The target is a glycosyltransferase A (GT-A) superfamily protein of the DUF2064 family, from Cyclobacteriaceae. Its site consists mainly of a β-strand and a neighbouring loop, approached here by a 65-residue minibinder.

Target sequence: MNSQNIAIIVFQKNLVLGRVKTRIAQQLGNEKALEIYRVLVQKTHEQLAQLTDWDVFLYYSDFLEAVGWKPKEGKISYRLQKGEDLGAKMRVAFDEVFLEGYQKVLIIGTDCPEITAKILNEAAAELEHHDVVFGPAMDGGYYLLGMKKTQDGLFQNIPWSTDSVLEISIQYLKQNQISFQTIRTLTDIDTAEDWEKYKKSTLFYDERNCC

Starting binder: MKKLNVLFEELKPKVEIEEIVEDGDKLEVYLHPGTKDEDKQELLEYNEANLEEWGLKEIEVLRKQ

Backbone model:
């Protein structure tokens, strides 16, 4: 194992019709929701493939799936999420990766298409000077969490489905004198409106501009 | 990608795979600790027979701790 590399945990749902982007599915149907989620996953993976000296840990919701890429000068591992809720699943994933000897470990999901390799490297650089780094999401959560060791309070008593997740997390860190930094705020894609805003905000149409 | 998907689809009914690690041309497959020796050996022999077709140089089949 190469503990000099930065580790990134990626939480992803499997690409199963009817099981992804349920709010978008309610608005636009299951097929469109799957198509949109596939694009979100692809954009995240494209950026992960550009990283150098990182190891990627893909944690799937239900079953292992292969991808056709890996990071430069790094490895990719495929694992299953374990735990009763999101906090438990993240805690277990961090514990497993820290046990392998990594000194810097980040986690992201696959709902934020604006994440770039540059943003990921900026987040990792903040861990040179801080115990924790967050990428804030517009909805009051975070799209990225990075640590140098597990901070248990970030996974305990967190109302994961609310707009207060980041605020409560920061409050815990301040109360325990644990240093942190935030990087730029981005938007997770959860609704059809989020998706339309994202599409309009790009300088080009998506990959289909030739049609 | 195709070669790894064939591995995942053809192998998963027989054994419980907990983790797969891809590192260059090497593949490591980690099985559930309770996997029987005979199933592990059968999987190893199947994978070794397909290395060239999958474009791999090395494969290991291990138990997760």
């Amino acid at each position: 194992m190469n503990s000099q590399n930065i580790a990134i945990i990626v939480f992803q749902k499997n690409l199963v019709l009817g099981r992804v982007k349920t709010r978008i599915a309610q608005q636009l149907g299951n097929e469109k929701a799957l198509e949109i989620y596939r694009v979100l996953v692809q954009k995240t993976h494209e950026q992960l493939a550009q990283l150098t000296d990182w190891d990627v840990f893909l944690y799937y919701s239900d079953f292992l799936e292969a991808v056709g890429w890996k990071p430069k000068e790094g490895k990719i591992s495929y694992r299953l999420q374990k735990g009763e809720d999101l906090g438990a699943k993240m805690r277990v994933a961090f514990d497993e990766v820290f046990l392998e000897g990594y000194q810097k470990v980040l986690i992201i999901g696959t709902d934020c298409p604006e994440i770039t390799a540059k943003i990921l490297n900026e987040a990792a650089a903040e861990l040179e000077h801080h115990d924790v780094v967050f990428g804030p999401a517009m909805d009051g959560g975070y799209y990225l969490l990075g640590m140098k060791k597990t901070q248990d309070g970030l996974f305990q008593n967190i109302p994961w489905s609310t707009d207060s997740v980041l605020e409560i997390s920061i409050q815990y860190l301040k109360q325990n004198q644990i240093s942190f930094q935030t990087i730029r705020t981005l938007t997770d894609i959860d609704t059809a409106e989020d998706w339309e805003k994202y599409k309009k905000s790009t300088l080009f149409y998506d990959e289909r501009n030739c049609c | 990608m195709k070669k790894l998907n064939v591995l995942f689809e053809e192998l998963k009914p027989k054994v419980e795979i907990e983790e797969i690690v891809e590192d260059g041309d090497k593949l490591e497959v980690y099985l559930h600790p309770g996997t029987k020796d005979e199933d592990k050996q059968e999987l190893l022999e199947y994978n070794e027979a397909n290395l060239e077709e999958w474009g791999l140089k090395e494969i290991e089949v291990l138990r997760k701790q």

The binder's first strand pairs with target strand K75 to R79, through backbone hydrogen bonds from binder I20 to target Y78 and from binder E22 to target I76. Target loop L64 to K70 lies alongside. Nothing here has been assayed: all structures and effects on binding are a model's predictions. Each round mutates the parent sequence, meaning the best design so far, and is compared with it.

Round 1 makes F8Y and G24Y in the binder's loops. F8 rests against target L64, E65, A66 and Y78, while G24 only grazes target K70. The variant ranks worse, and the starting design remains the parent sequence. The model cannot place the variant reliably, so its contacts are unknown. The added hydroxyl, or a bulky ring in place of a flexible glycine, could be responsible.

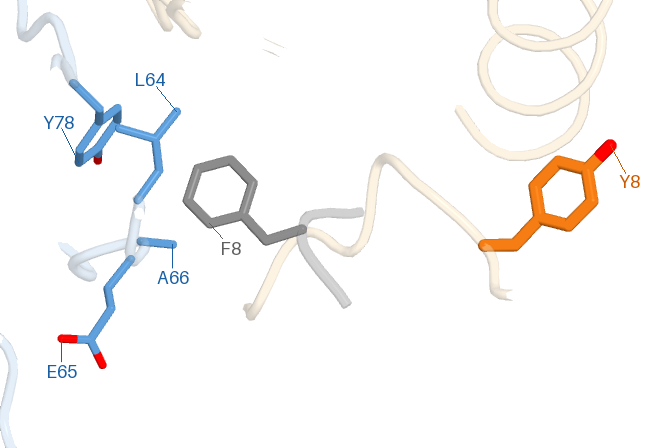
F8Y overlaid on the parent's pose near target L64, E65, A66 and Y78, with the old side chain gray, the new one orange and target residues blue. Here and below, any dashes link polar atoms that lie close in one sampled model; the text follows the consensus of the predictions, so the two can differ.

Round 2 pairs K3I, in the binder's opening loop, with I59A, in its third strand. Neither original residue keeps a steady contact with the target. Predicted affinity rises, and both mutations enter the parent sequence. The new residues make no lasting contact either, and binder F8 loses its packing against target Y78, so the contacts do not explain the gain.

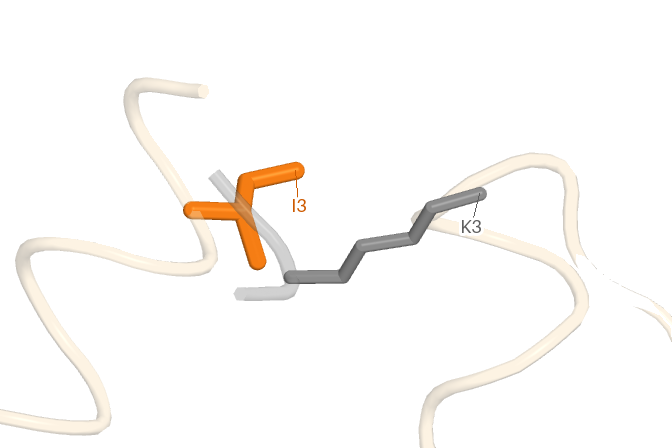
K3I on the binder, with no target residue near enough to draw.

Round 3 puts charges into two binder loops with N5R and G24D. N5 brushes target E65 and A66, and the G24 backbone now hydrogen-bonds to target K70. This is a poorer predicted binder and is set aside. No dependable pose emerges, although each new charge is opposite to one nearby on the target. Position 24 may need glycine's backbone freedom, but N5R could also be the cause.

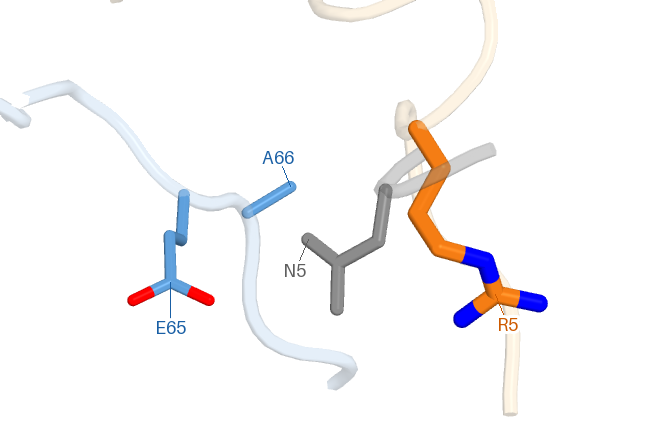
N5R beside target E65 and A66.

Round 4 changes the binder's pairing strand with I20L and V21Q. Besides its backbone bond, I20 packs against target L64 and Y78, and V21 leans on target K75. The pair is predicted to weaken binding and is dropped. Its placement is uncertain. Both mutations remove β-branched side chains, which favor an extended backbone, so the strand may be less ready to pair.

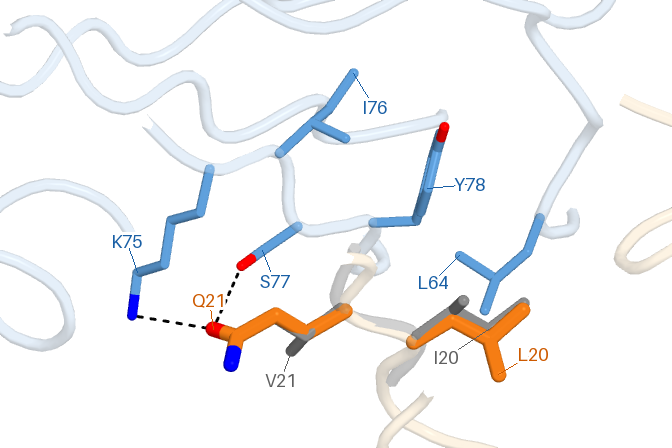
I20L and V21Q with target L64 and K75 to Y78.

Round 5 combines I20N and G24E, replacing the isoleucine that meets target L64 and Y78 and the glycine whose backbone bonds to target K70. Predicted affinity falls sharply, and the parent sequence stands. There is no trustworthy pose to inspect. Asparagine is polar and a poor strand former, so it plausibly suits this hydrophobic patch badly, though G24E may add to the loss.

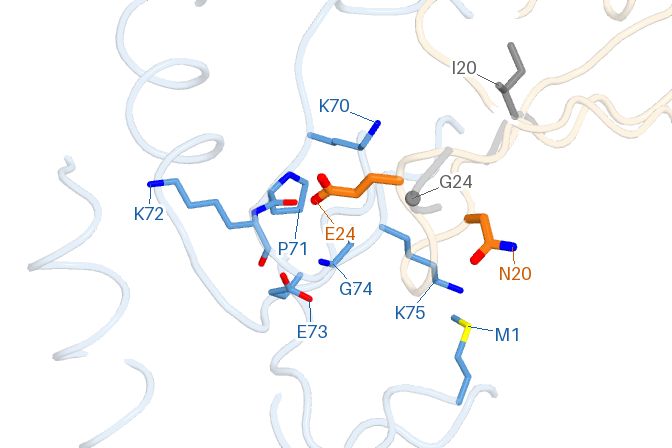
The I20N, G24E variant overlaid on the parent's pose, with target M1 and K70 to K75.

Round 6 tries V21I and D25G. Binder V21 lies against target K75, whereas D25, in the following loop, has no regular partner. The variant ranks far worse and is discarded. The model settles on no clear complex, leaving the size of the loss unexplained. Isoleucine adds just one carbon, while the new glycine next to binder G24 might make the loop too mobile.

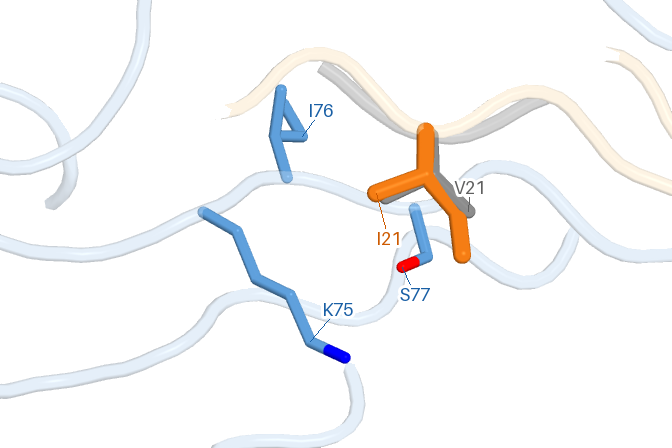
V21I next to target K75, I76 and S77.

Round 7 replaces two glutamates in the binder's first strand through E18I and E19M. E18 skims target L64, Y78 and R79, and E19 packs against R79 and forms a salt bridge with it. Binding is predicted to weaken, so neither mutation is kept. The pose is unresolved, but methionine cannot form a salt bridge, which may account for part of the cost.

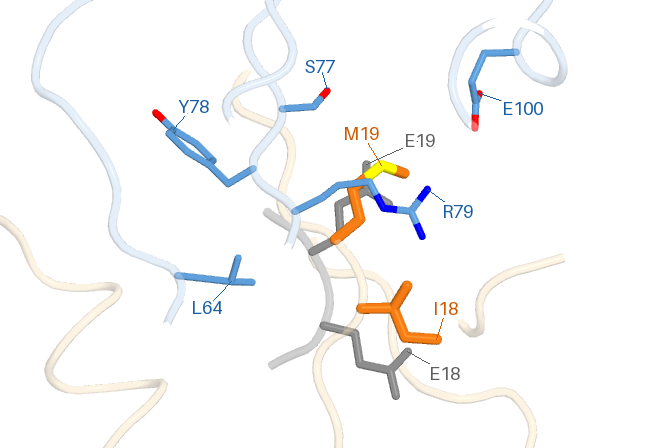
E18I and E19M among target L64, S77, Y78, R79 and E100.

Round 8 introduces the aromatic pair I20Y and E22W. Binder I20 contacts target L64 and Y78, while E22 offers only its backbone bond to target I76. The ranking is about the same, and the parent sequence is retained. Y20 preserves the isoleucine's contacts, and W22 keeps the backbone bond while packing against target W69, K70 and I76. Binder D23 loses its contact with target K75. There appears to be room for large rings here, without a net benefit.

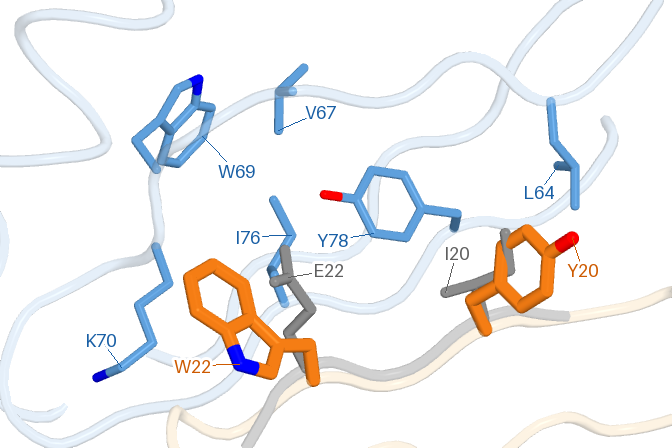
I20Y and E22W with target L64, V67, W69, K70, I76 and Y78.

Round 9 tests E19H and D23W, at the binder residues that bridge to target R79 and lean on target K75, respectively. Predicted affinity is essentially unchanged, and neither mutation is carried forward. H19 still packs against R79 without the salt bridge, and W23 still meets K75. Binder L4 gains target Y78, and binder E18 forms a salt bridge with target K82 while approaching the like-charged E96. These gains and losses may cancel.

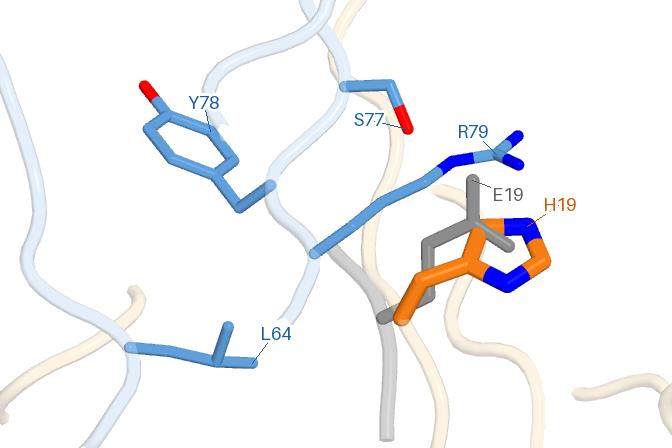
E19H near target L64, S77, Y78 and R79.

Round 10 brings I20N together with G24D. In the parent sequence, I20 sits against target L64 and Y78, and G24 bonds to target K70. The result is a much poorer predicted binder, which is not kept and has no reliable pose. G24D cost less alongside N5R, and both variants carrying I20N fall steeply, which suggests that asparagine at position 20 is a substantial liability.

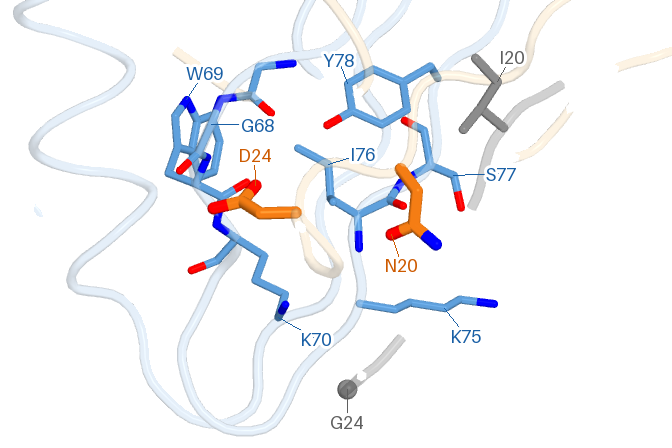
I20N and G24D overlaid on the parent's pose, with target V67 to K70 and K75 to Y78.

Round 11 makes E19D and D23N in the binder's first strand. E19 holds the salt bridge to target R79, and D23 touches target K75. Together they are predicted to weaken binding greatly, and the parent sequence stays. No new contacts can be assigned with confidence. Aspartate keeps the charge but has less reach and favors strands less than glutamate does; removing the charge beside K75 may also matter.

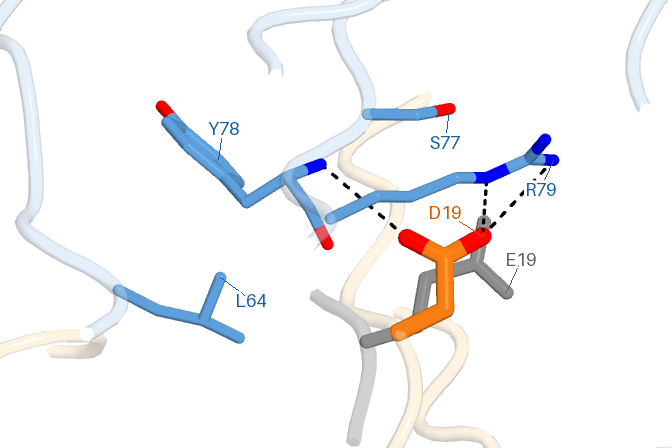
E19D alongside target L64, S77, Y78 and R79.

Round 12 couples E19W with L56E. Binder E19 pairs with target R79, while loop residue L56 has no persistent target contact. The variant ranks worse and is left behind. Its binding geometry is uncertain. Since the histidine variant held level without the salt bridge, losing that bridge may not be the whole explanation. Tryptophan's bulk, or a charge at 56 that disturbs the binder's fold, could contribute.

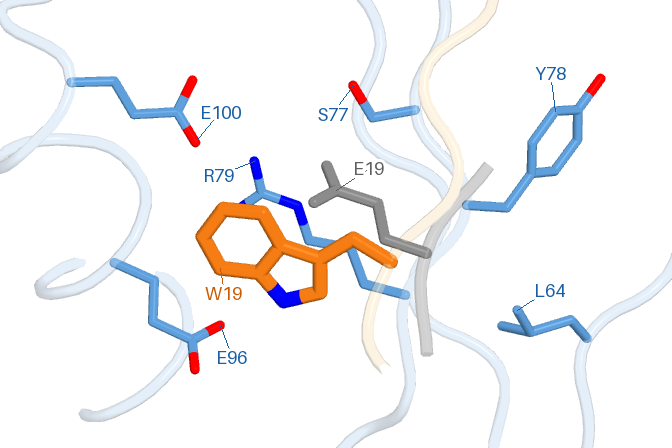
E19W with target L64, S77 to R79, E96 and E100.

Round 13 applies E22I and A49E. Binder E22 meets target I76 through the backbone alone, and A49, in the second helix, makes no stable contact. The pair is predicted to strengthen binding, and both join the parent sequence. I22 keeps the backbone bond and adds packing against I76, while binder D25 gains a salt bridge to target K70. E49 stays out of the interface. A hydrophobic, strand-favoring residue at 22 is a plausible reason, though the two mutations are not tested separately.

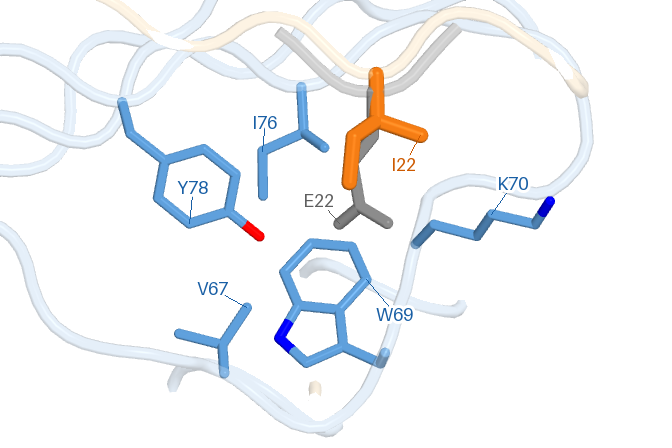
E22I among target V67, W69, K70, I76 and Y78.

Round 14 alters two binder loops with F8E and G55W. F8 by now packs only against target L64, and G55 lightly touches target K70. Predicted affinity drops steeply, so both are rejected. The model finds no convincing pose. A carboxylate may be unwelcome near the target's hydrophobic L64 and acidic E65, or the loop at 55 may not accommodate tryptophan.

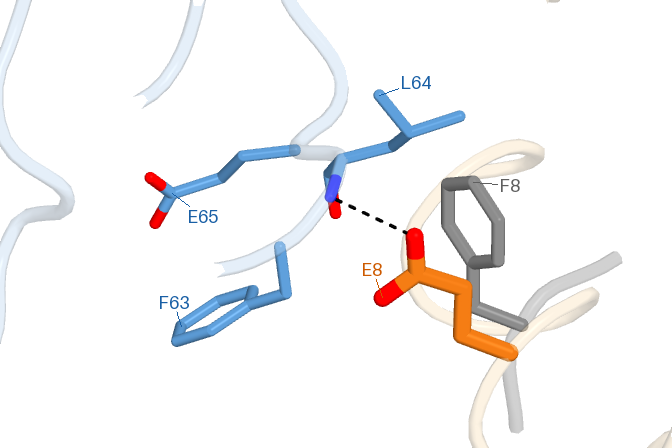
F8E beside target F63, L64 and E65.

Round 15 makes F8P and E28I. Binder F8 rests on target L64, and E28, in the second strand, has no consistent target partner. The variant ranks far better and becomes the parent sequence. Neither new residue holds a steady contact, but the pose shifts, and binder M1 now packs against target V41, H45 and V67. Binder V21 loses its packing with target K75 and S77, and binder K64 no longer sits near the like-charged target R79. Proline may shape the opening loop for this arrangement, and isoleucine may steady the second strand; either effect would be indirect. The ring at position 8 appears dispensable.

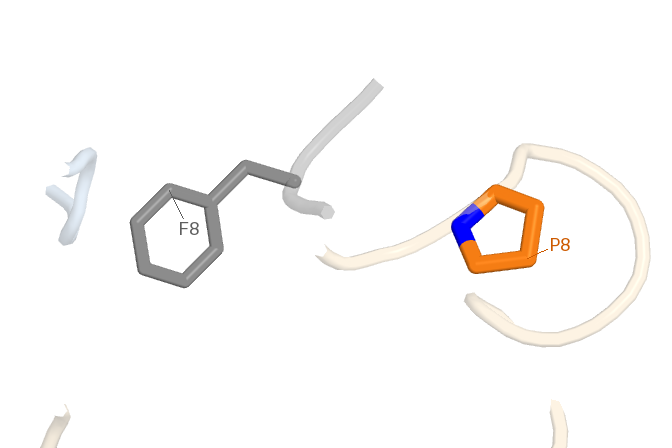
F8P with the earlier binder overlaid on the variant's pose, and no target residue near enough to draw.

Round 16 tries I17V and I22Y. Binder loop residue I17 contacts target L64, while I22 bonds to the backbone of target I76 and now packs against target Y78. This is a poorer predicted binder, and the parent sequence holds. V17 still reaches L64. Y22 keeps the backbone bond but exchanges Y78 for target G68, W69, K70 and I76. As with tryptophan here, wider contact brings no net gain; the lost Y78 packing or the smaller residue at 17 may outweigh it.

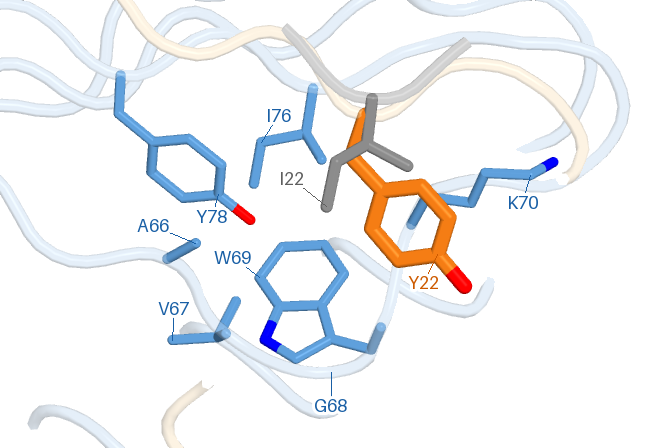
I22Y with target A66 to K70, I76 and Y78.

Round 17 places two tyrosines, I17Y and V21Y. Binder I17 lies against target L64, and V21 now only skirts target K75, I76 and S77. Predicted affinity falls a long way, and neither is adopted. Y17 still meets L64, Y21 packs against and hydrogen-bonds to K75, and binder E19 and the I20 backbone gain hydrogen bonds to target S77. These contacts do not account for the loss, though fitting the larger rings might strain the binder.

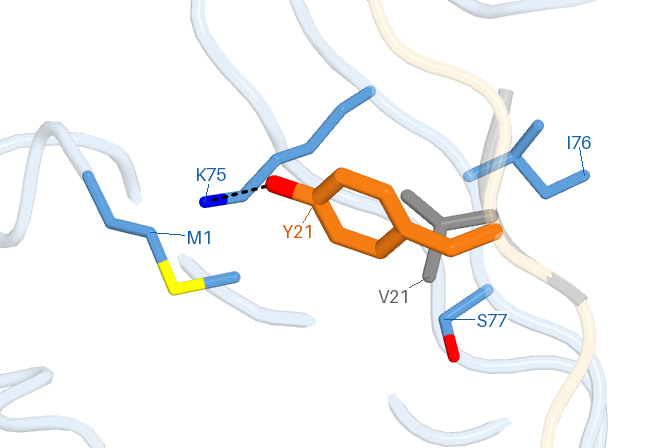
V21Y near target M1, K75, I76 and S77.

The best design overall comes from round 15 and carries K3I, F8P, E22I, E28I, A49E and I59A. It ranks far better than the start, and its interface is predicted with confidence.

Final binder: MKILNVLPEELKPKVEIEEIVIDGDKLIVYLHPGTKDEDKQELLEYNEENLEEWGLKEAEVLRKQ

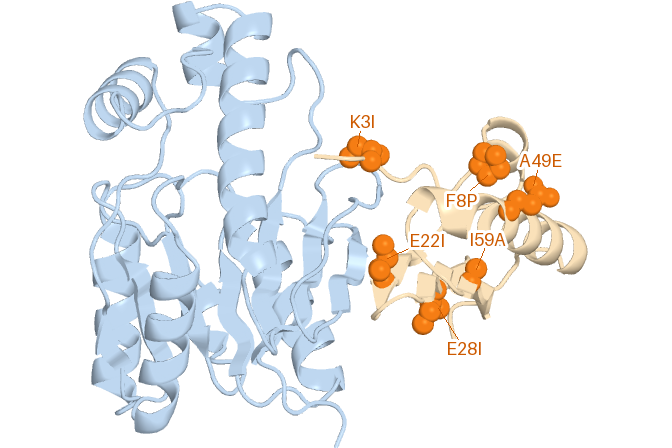
The whole final complex, with the target pale blue, the binder pale orange and side chains that differ from the start as orange spheres.

For this target, the predictions favor a binder strand that pairs through the backbone of positions 20 and 22 with target Y78 and I76. Isoleucine suits both positions, packing against Y78, and a third isoleucine at 17 covers target L64. Acidic side chains flank this hydrophobic centre: binder E19 forms a salt bridge with target R79, and D23 rests against target K75, although histidine and tryptophan together do about as well there.

The binder's opening loop supplies the rest of the interface. Its hydrophobic M1 meets target V41, H45 and V67, I3 lies against target E65, and L4 covers target A66 to G68. The backbones of binder K2 and L4 hydrogen-bond to target G68 and A66, respectively. The M1 contacts appear with the combination of P8 and I28, so residues outside the interface also deserve attention.

The predictions disfavor asparagine at binder position 20, aspartate at 19 combined with asparagine at 23, and tyrosines at 17 and 21 together. Every variant that replaces V21 or G24 also ranks lower. Because all mutations come in pairs, these preferences remain inferences, but they point to compact hydrophobic packing along a well-paired strand over larger rings that merely touch more of the target.